Designing a minibinder against an archaeal thiamine-binding domain protein

Our target is a thiamine-binding protein domain-containing protein from Archaea, possibly just one domain of it. The site combines a helix, running through L49, L53, R57, H60 and I64, with a neighbouring strand from R70 to I77. Every structure and every effect on binding here is inferred by computation, and none has been measured.

The target sequence: MIIGEISTAPLDKGVHLHEYVKVAVSAIKNTGVKYKTSAMSTTFEAKDLDELLRVVRDAHNAIINLGSQRVYTIVKIDDRRDVDATMETKLGGL

The starting binder, 87 residues long: GVIKIFDHEVDLSDVSAGSRIIEIIIISDPGKGFYILLFVETRNADGSFTRRRAAYYVNPSSRRPYTVDADDRSDVDEVLARAIADS

The binder lays its third strand alongside the target's strand, with backbone hydrogen bonds from binder I22, I24, I26 and S28 to target I77, V75, T73 and V71, respectively. Binder I3, I5 and F6 rest against the target's helix. At each step a script makes swaps in the best binder so far, which we call the template, and we compare the result with it.

Step 1. We begin with E23N/I26V, both in the pairing strand. E23 lies against target I74 and K76, while I26 leans on target H60 and bonds to the backbone of T73. The design ranks worse, and the template stays. With no reliable pose, we have no new contacts to read. Valine may be too short to cover H60, and asparagine gives up a negative charge near K76, so either swap could be responsible.

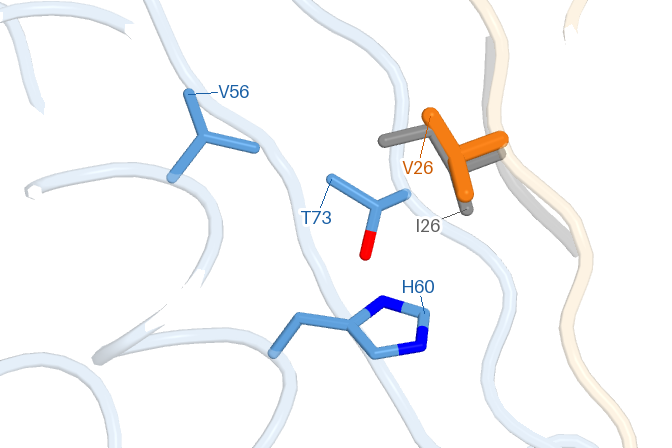
Binder swap I26V beside target V56, H60 and T73, with the old side chain gray, the new one orange and the target's residues blue. These views use one predicted model apiece and draw its polar contacts as dashes; the text counts only contacts that most of the models share.

Step 2. Next comes K4L/I24P. K4 only grazes target L53, whereas I24 pairs with the backbone of target V75 and packs against I77. This variant ranks far worse and cannot be placed with confidence. Proline is the natural suspect, since it lacks the backbone NH used in strand pairing and tends to distort a sheet.

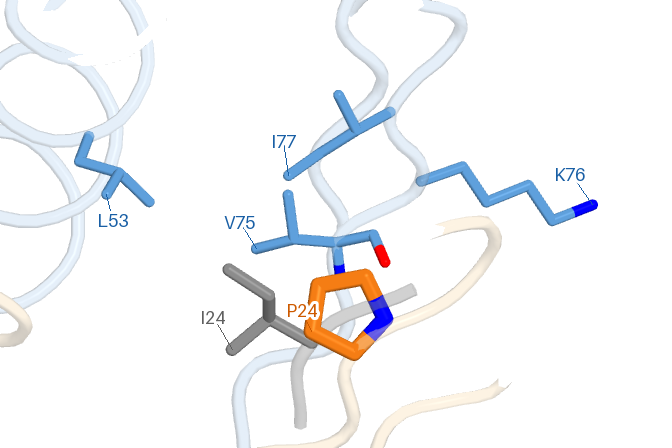
Binder swap I24P near target L53, V75, K76 and I77.

Step 3. K4V/E23I replaces two charged residues, the lysine at the fringe of target L53 and the glutamate over target I74 and K76. The ranking is essentially unchanged, so we keep the template. V4 still just brushes L53, and I23 holds on to I74 but leaves K76. Elsewhere, binder D7 gains a salt bridge to target R57, and binder S28 stops packing on target H60. Apparently neither original charge is essential.

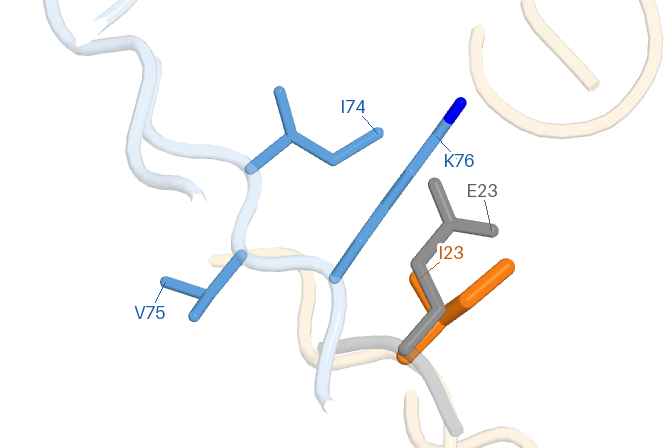
Binder swap E23I with target I74, V75 and K76.

Step 4. With K4V/I24E, we again change the marginal lysine, along with the isoleucine that meets target V75 and I77. The modelled interface deteriorates sharply, leaving no trustworthy pose. Because K4V was tolerated in step 3, suspicion falls on I24E. A carboxylate among the target's hydrophobic side chains would probably lose its water and find no partner in return.

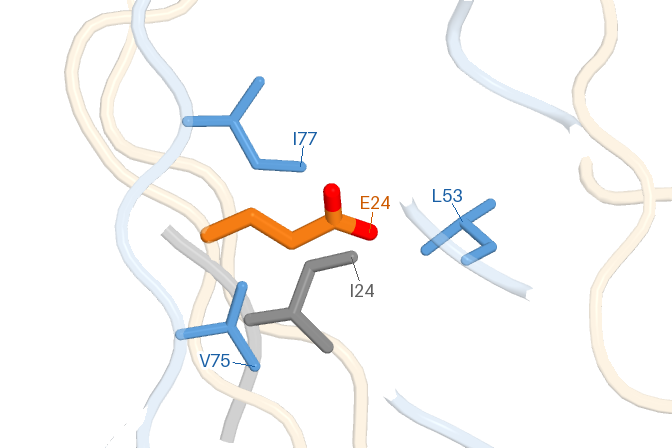
Binder swap I24E among target L53, V75 and I77.

Step 5. Now consider I27M/A83G. I27 rests on target Y72, and A83, in the binder's helix, makes a hydrogen bond through its backbone to target R70. The design ranks about level with the template, which we retain. M27 still packs on Y72, while G83 loses the bond and only skims that tyrosine. The changes at binder D7 and S28 from step 3 recur. Methionine seems an adequate cover for the ring, and the bond from position 83 looks dispensable.

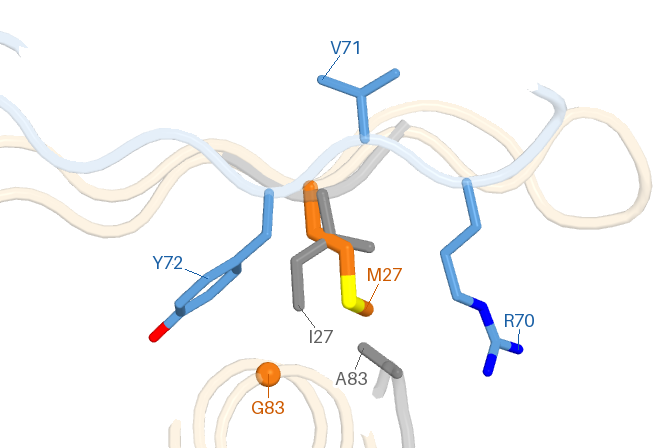
Binder swaps I27M/A83G around target R70, V71 and Y72.

Step 6. In K4E/P30A, the lysine near target L53 has its charge reversed, and the proline that packs on target I64 and Q69 becomes alanine. The modelled interface improves, and this becomes our template. E4 remains peripheral, but A30 forms a backbone hydrogen bond with Q69. Replacing proline frees a backbone NH, which plausibly extends the strand pairing, although we cannot separate that from the effect of K4E. The D7 salt bridge and the loss of S28 packing appear again, but earlier they came without any gain.

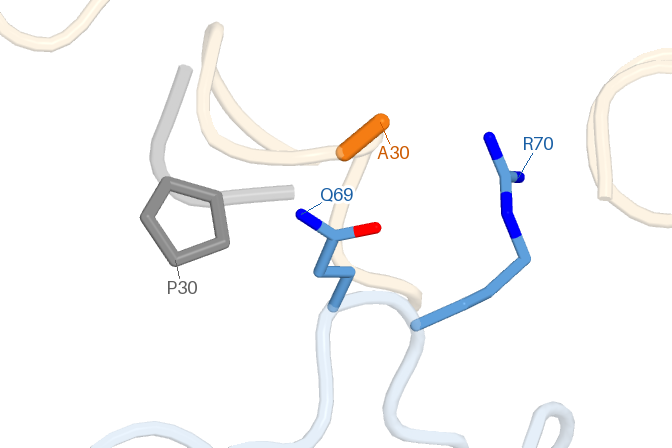
Binder swap P30A beside target Q69 and R70, with the old binder laid onto the new pose.

Step 7. The next pair is I26N/S87W. I26 sits against target H60 and pairs with T73, and S87, the binder's last residue, hardly reaches target R70. The result ranks far worse, with no dependable pose. Asparagine is polar and a poorer strand former than isoleucine, so it may weaken both packing and pairing. The bulky tryptophan could also contribute.

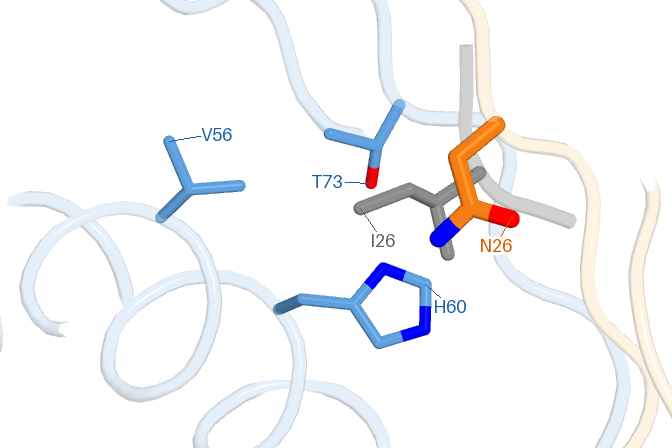
Binder swap I26N near target V56, H60 and T73.

Step 8. R20Y/A30G alters both ends of the pairing strand. R20 donates a hydrogen bond to the backbone of target D79, and A30 pairs with target Q69. Here the modelled interface deteriorates badly, and the binder's position becomes uncertain. Tyrosine may be unable to reproduce the arginine's bond, and glycine may leave the far end too flexible. We cannot tell which matters more.

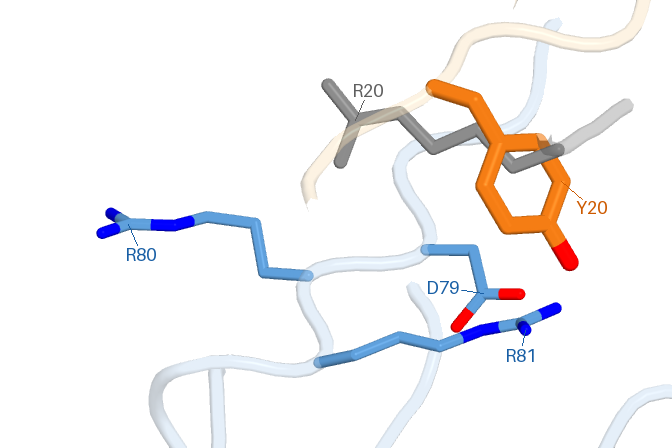
Binder swap R20Y near target D79, R80 and R81, with the variant laid onto the earlier pose.

Step 9. We move to the binder's tail for D86L/S87Q, where both original residues are barely in contact with target R70. The ranking holds steady, and the template stays. L86 now grazes target L11, and Q87 grazes target Y72 and I74. Binder F6 and S28 pick up packing on the target's helix, while binder I24 loses some on target V75. Such glancing contacts suggest that the tail contributes little.

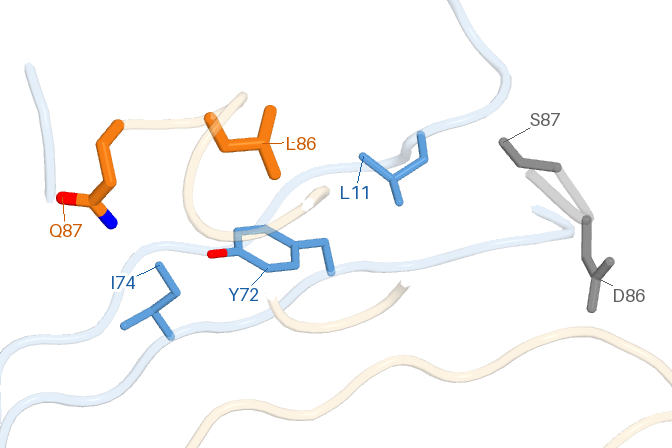
Binder swaps D86L/S87Q with target L11, Y72 and I74, the old binder laid onto the new pose.

Step 10. I27L/A83Y revisits the isoleucine on target Y72 and the alanine whose backbone bonds to target R70. The variant ranks much the same and is not carried forward. L27 and Y83 both pack on Y72, and binder A30 gains packing on target Q69, while I24 again slips from target V75. It appears that several hydrophobic shapes suit position 27, and that extra bulk around Y72 earns little.

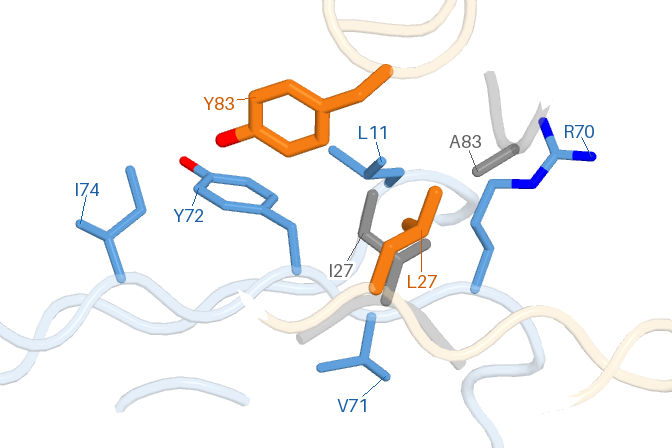
Binder swaps I27L/A83Y with target L11, R70, V71, Y72 and I74.

Step 11. Here we make S28V/S87A. S28 hydrogen bonds to target H60 and pairs with the backbone of V71, while S87 lies at the margin by target R70. This design ranks far worse and has no convincing pose. Since position 87 accepted a change in step 9, S28V is the likelier cause. Valine has no hydroxyl to offer the histidine, and its branched side chain may crowd the space.

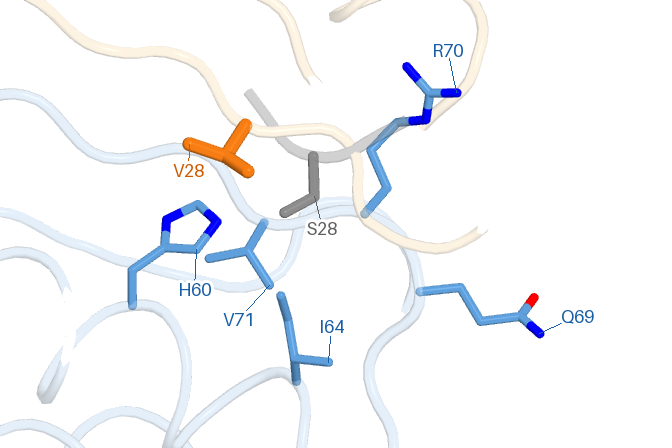
Binder swap S28V near target H60, I64, Q69, R70 and V71, with the variant laid onto the earlier pose.

Step 12. F6S/I24Q changes the phenylalanine lying across target V56, R57 and H60, and the isoleucine packed against target V75 and I77. We see a large deterioration in the modelled interface, and no pose we can trust. Both swaps put polar groups where hydrophobic ones sat. The result fits a dislike of polarity at position 24, but losing the aromatic ring could be just as damaging.

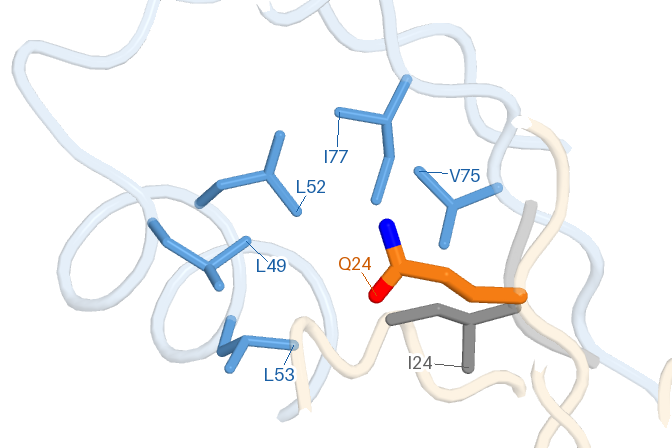
Binder swap I24Q near target L49, L52, L53, V75 and I77, with the variant laid onto the earlier pose.

Step 13. Take I21V/I26E. I21 lightly touches target L49 and I77, and I26 is our contact with target H60 and T73. The pair ranks far worse, and the prediction cannot settle on a placement. Glutamate might seem a reasonable partner for histidine, but partly burying its charge is probably costly. Valine, asparagine and glutamate at position 26 have now all accompanied losses, though always with a second swap.

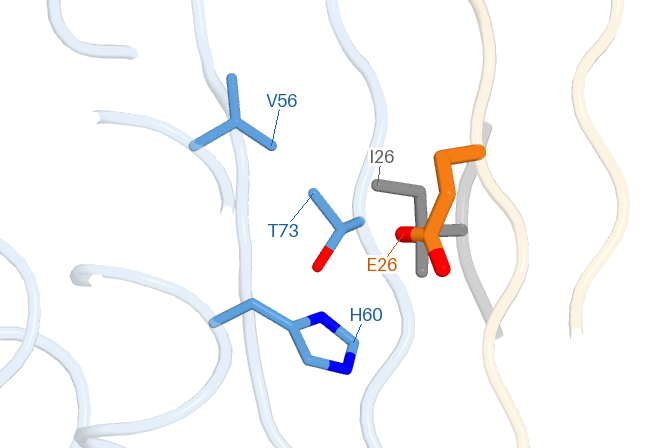
Binder swap I26E beside target V56, H60 and T73.

Step 14. In I22T/F34L, I22 pairs through its backbone with target I77, while F34, on the binder's fourth strand, has no lasting contact with the target. The design ranks better, so we adopt both swaps. T22 keeps the backbone bond, as suits another beta-branched residue. Further along, binder S28, D29 and A30 gain packing on target H60, R70 and Q69, respectively, and binder I24 loses it on target V75. The strand may be seated a little differently, but the contacts at the swapped positions do not explain the gain.

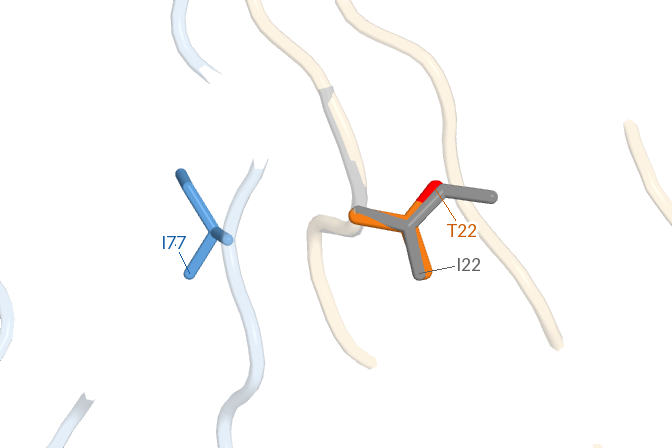
Binder swap I22T next to target I77.

Step 15. We turn to S28A/A83R. S28 both packs against and hydrogen bonds to target H60, besides pairing with V71, and A83 has no steady target contact in this template. The modelled interface deteriorates, and we drop the pair. A28 keeps the packing and the backbone bond but loses the hydrogen bond to H60, while R83 just brushes target Y72. Together with step 11, this suggests that the serine hydroxyl matters, although a new positive charge near target R70 might also hurt.

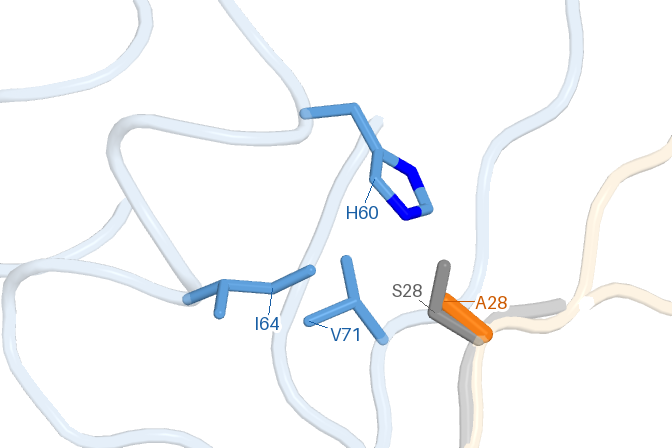
Binder swap S28A with target H60, I64 and V71.

Step 16. Next is I24M/P65L. I24 pairs with target V75 and packs on I77, and P65, in the binder's sixth strand, makes no consistent contact with the target. This design ranks far better and becomes the template. M24 keeps the backbone bond and packs on target L53, V75 and I77 together. Its longer, flexible, nonpolar side chain probably fills the space between the target's helix and strand, where glutamate and glutamine would bring polar tips. Binder R20 also settles against target D79 and R81, despite sharing R81's charge, while binder E23 and I25 lose packing on the target's strand. P65L may help through the binder's own fold, so methionine cannot take sole credit.

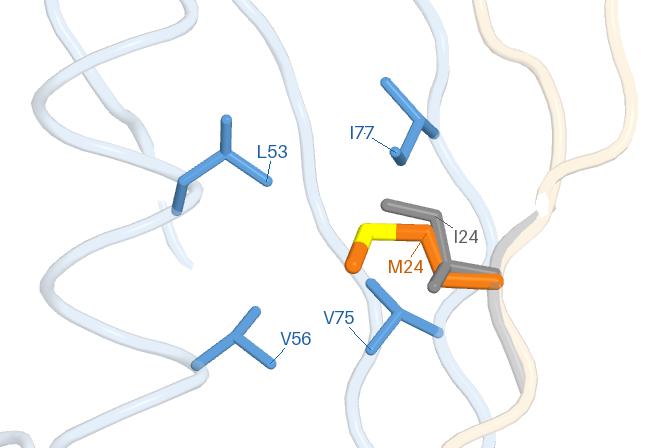
Binder swap I24M among target L53, V56, V75 and I77.

Step 17. I21L/S74N changes an isoleucine that now packs on target L49 and I77, and a loop serine with no steady target contact. The variant ranks worse, and the template stands. L21 keeps I77 but loses L49, N74 stays off the interface, and binder S87 gains a contact with target L11. Leucine branches further from the backbone than isoleucine, which may fit this spot less well, though an effect of S74N is possible.

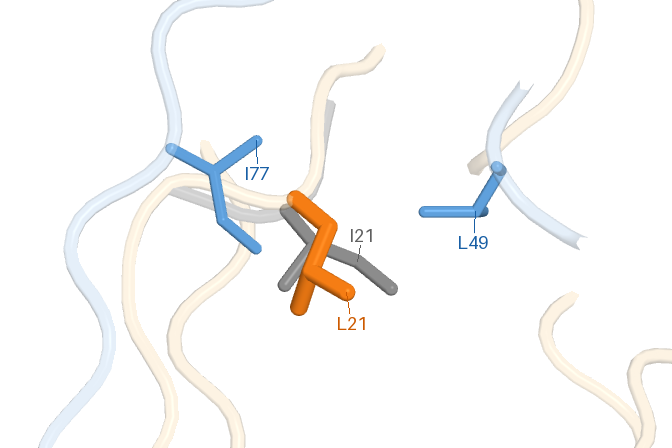
Binder swap I21L with target L49 and I77.

The best design is therefore the one from step 16, carrying K4E/I22T/I24M/P30A/F34L/P65L. It ranks far better than the start, and its interface is predicted with confidence.

Its sequence: GVIEIFDHEVDLSDVSAGSRITEMIIISDAGKGLYILLFVETRNADGSFTRRRAAYYVNPSSRRLYTVDADDRSDVDEVLARAIADS

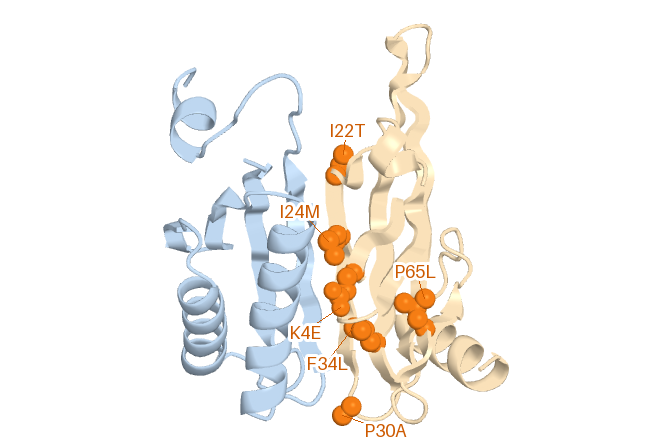
The whole final complex, with the target pale blue, the binder pale orange and the side chains that differ from the start as orange spheres.

So what does this target want from a binder? The predictions favor an unbroken strand, pairing through binder positions 22, 24, 26, 28 and 30 with the target's backbone from I77 to Q69. They favor a long nonpolar side chain such as methionine at 24, reaching target L53, V75 and I77, and isoleucine at both 21 and 26. At 28 they favor serine, small and able to bond to target H60, and at 30 they favor alanine over proline or glycine.

Around that core, the final model keeps binder I3, I5 and F6 on the target's helix, hydrophobic residues at 25 and 27 on target Y72, and binder R20 bonded to target D79. Binder D7 forms a salt bridge with target R57, and binder D29 and D77 do so with target R70, although none of those acids was varied. Positions 4, 83, 86 and 87 look comparatively forgiving. With the caution that every swap came in a pair, the predictions argue against proline within the pairing strand, polar or charged side chains at 24 and 26, and giving up the hydroxyl at 28.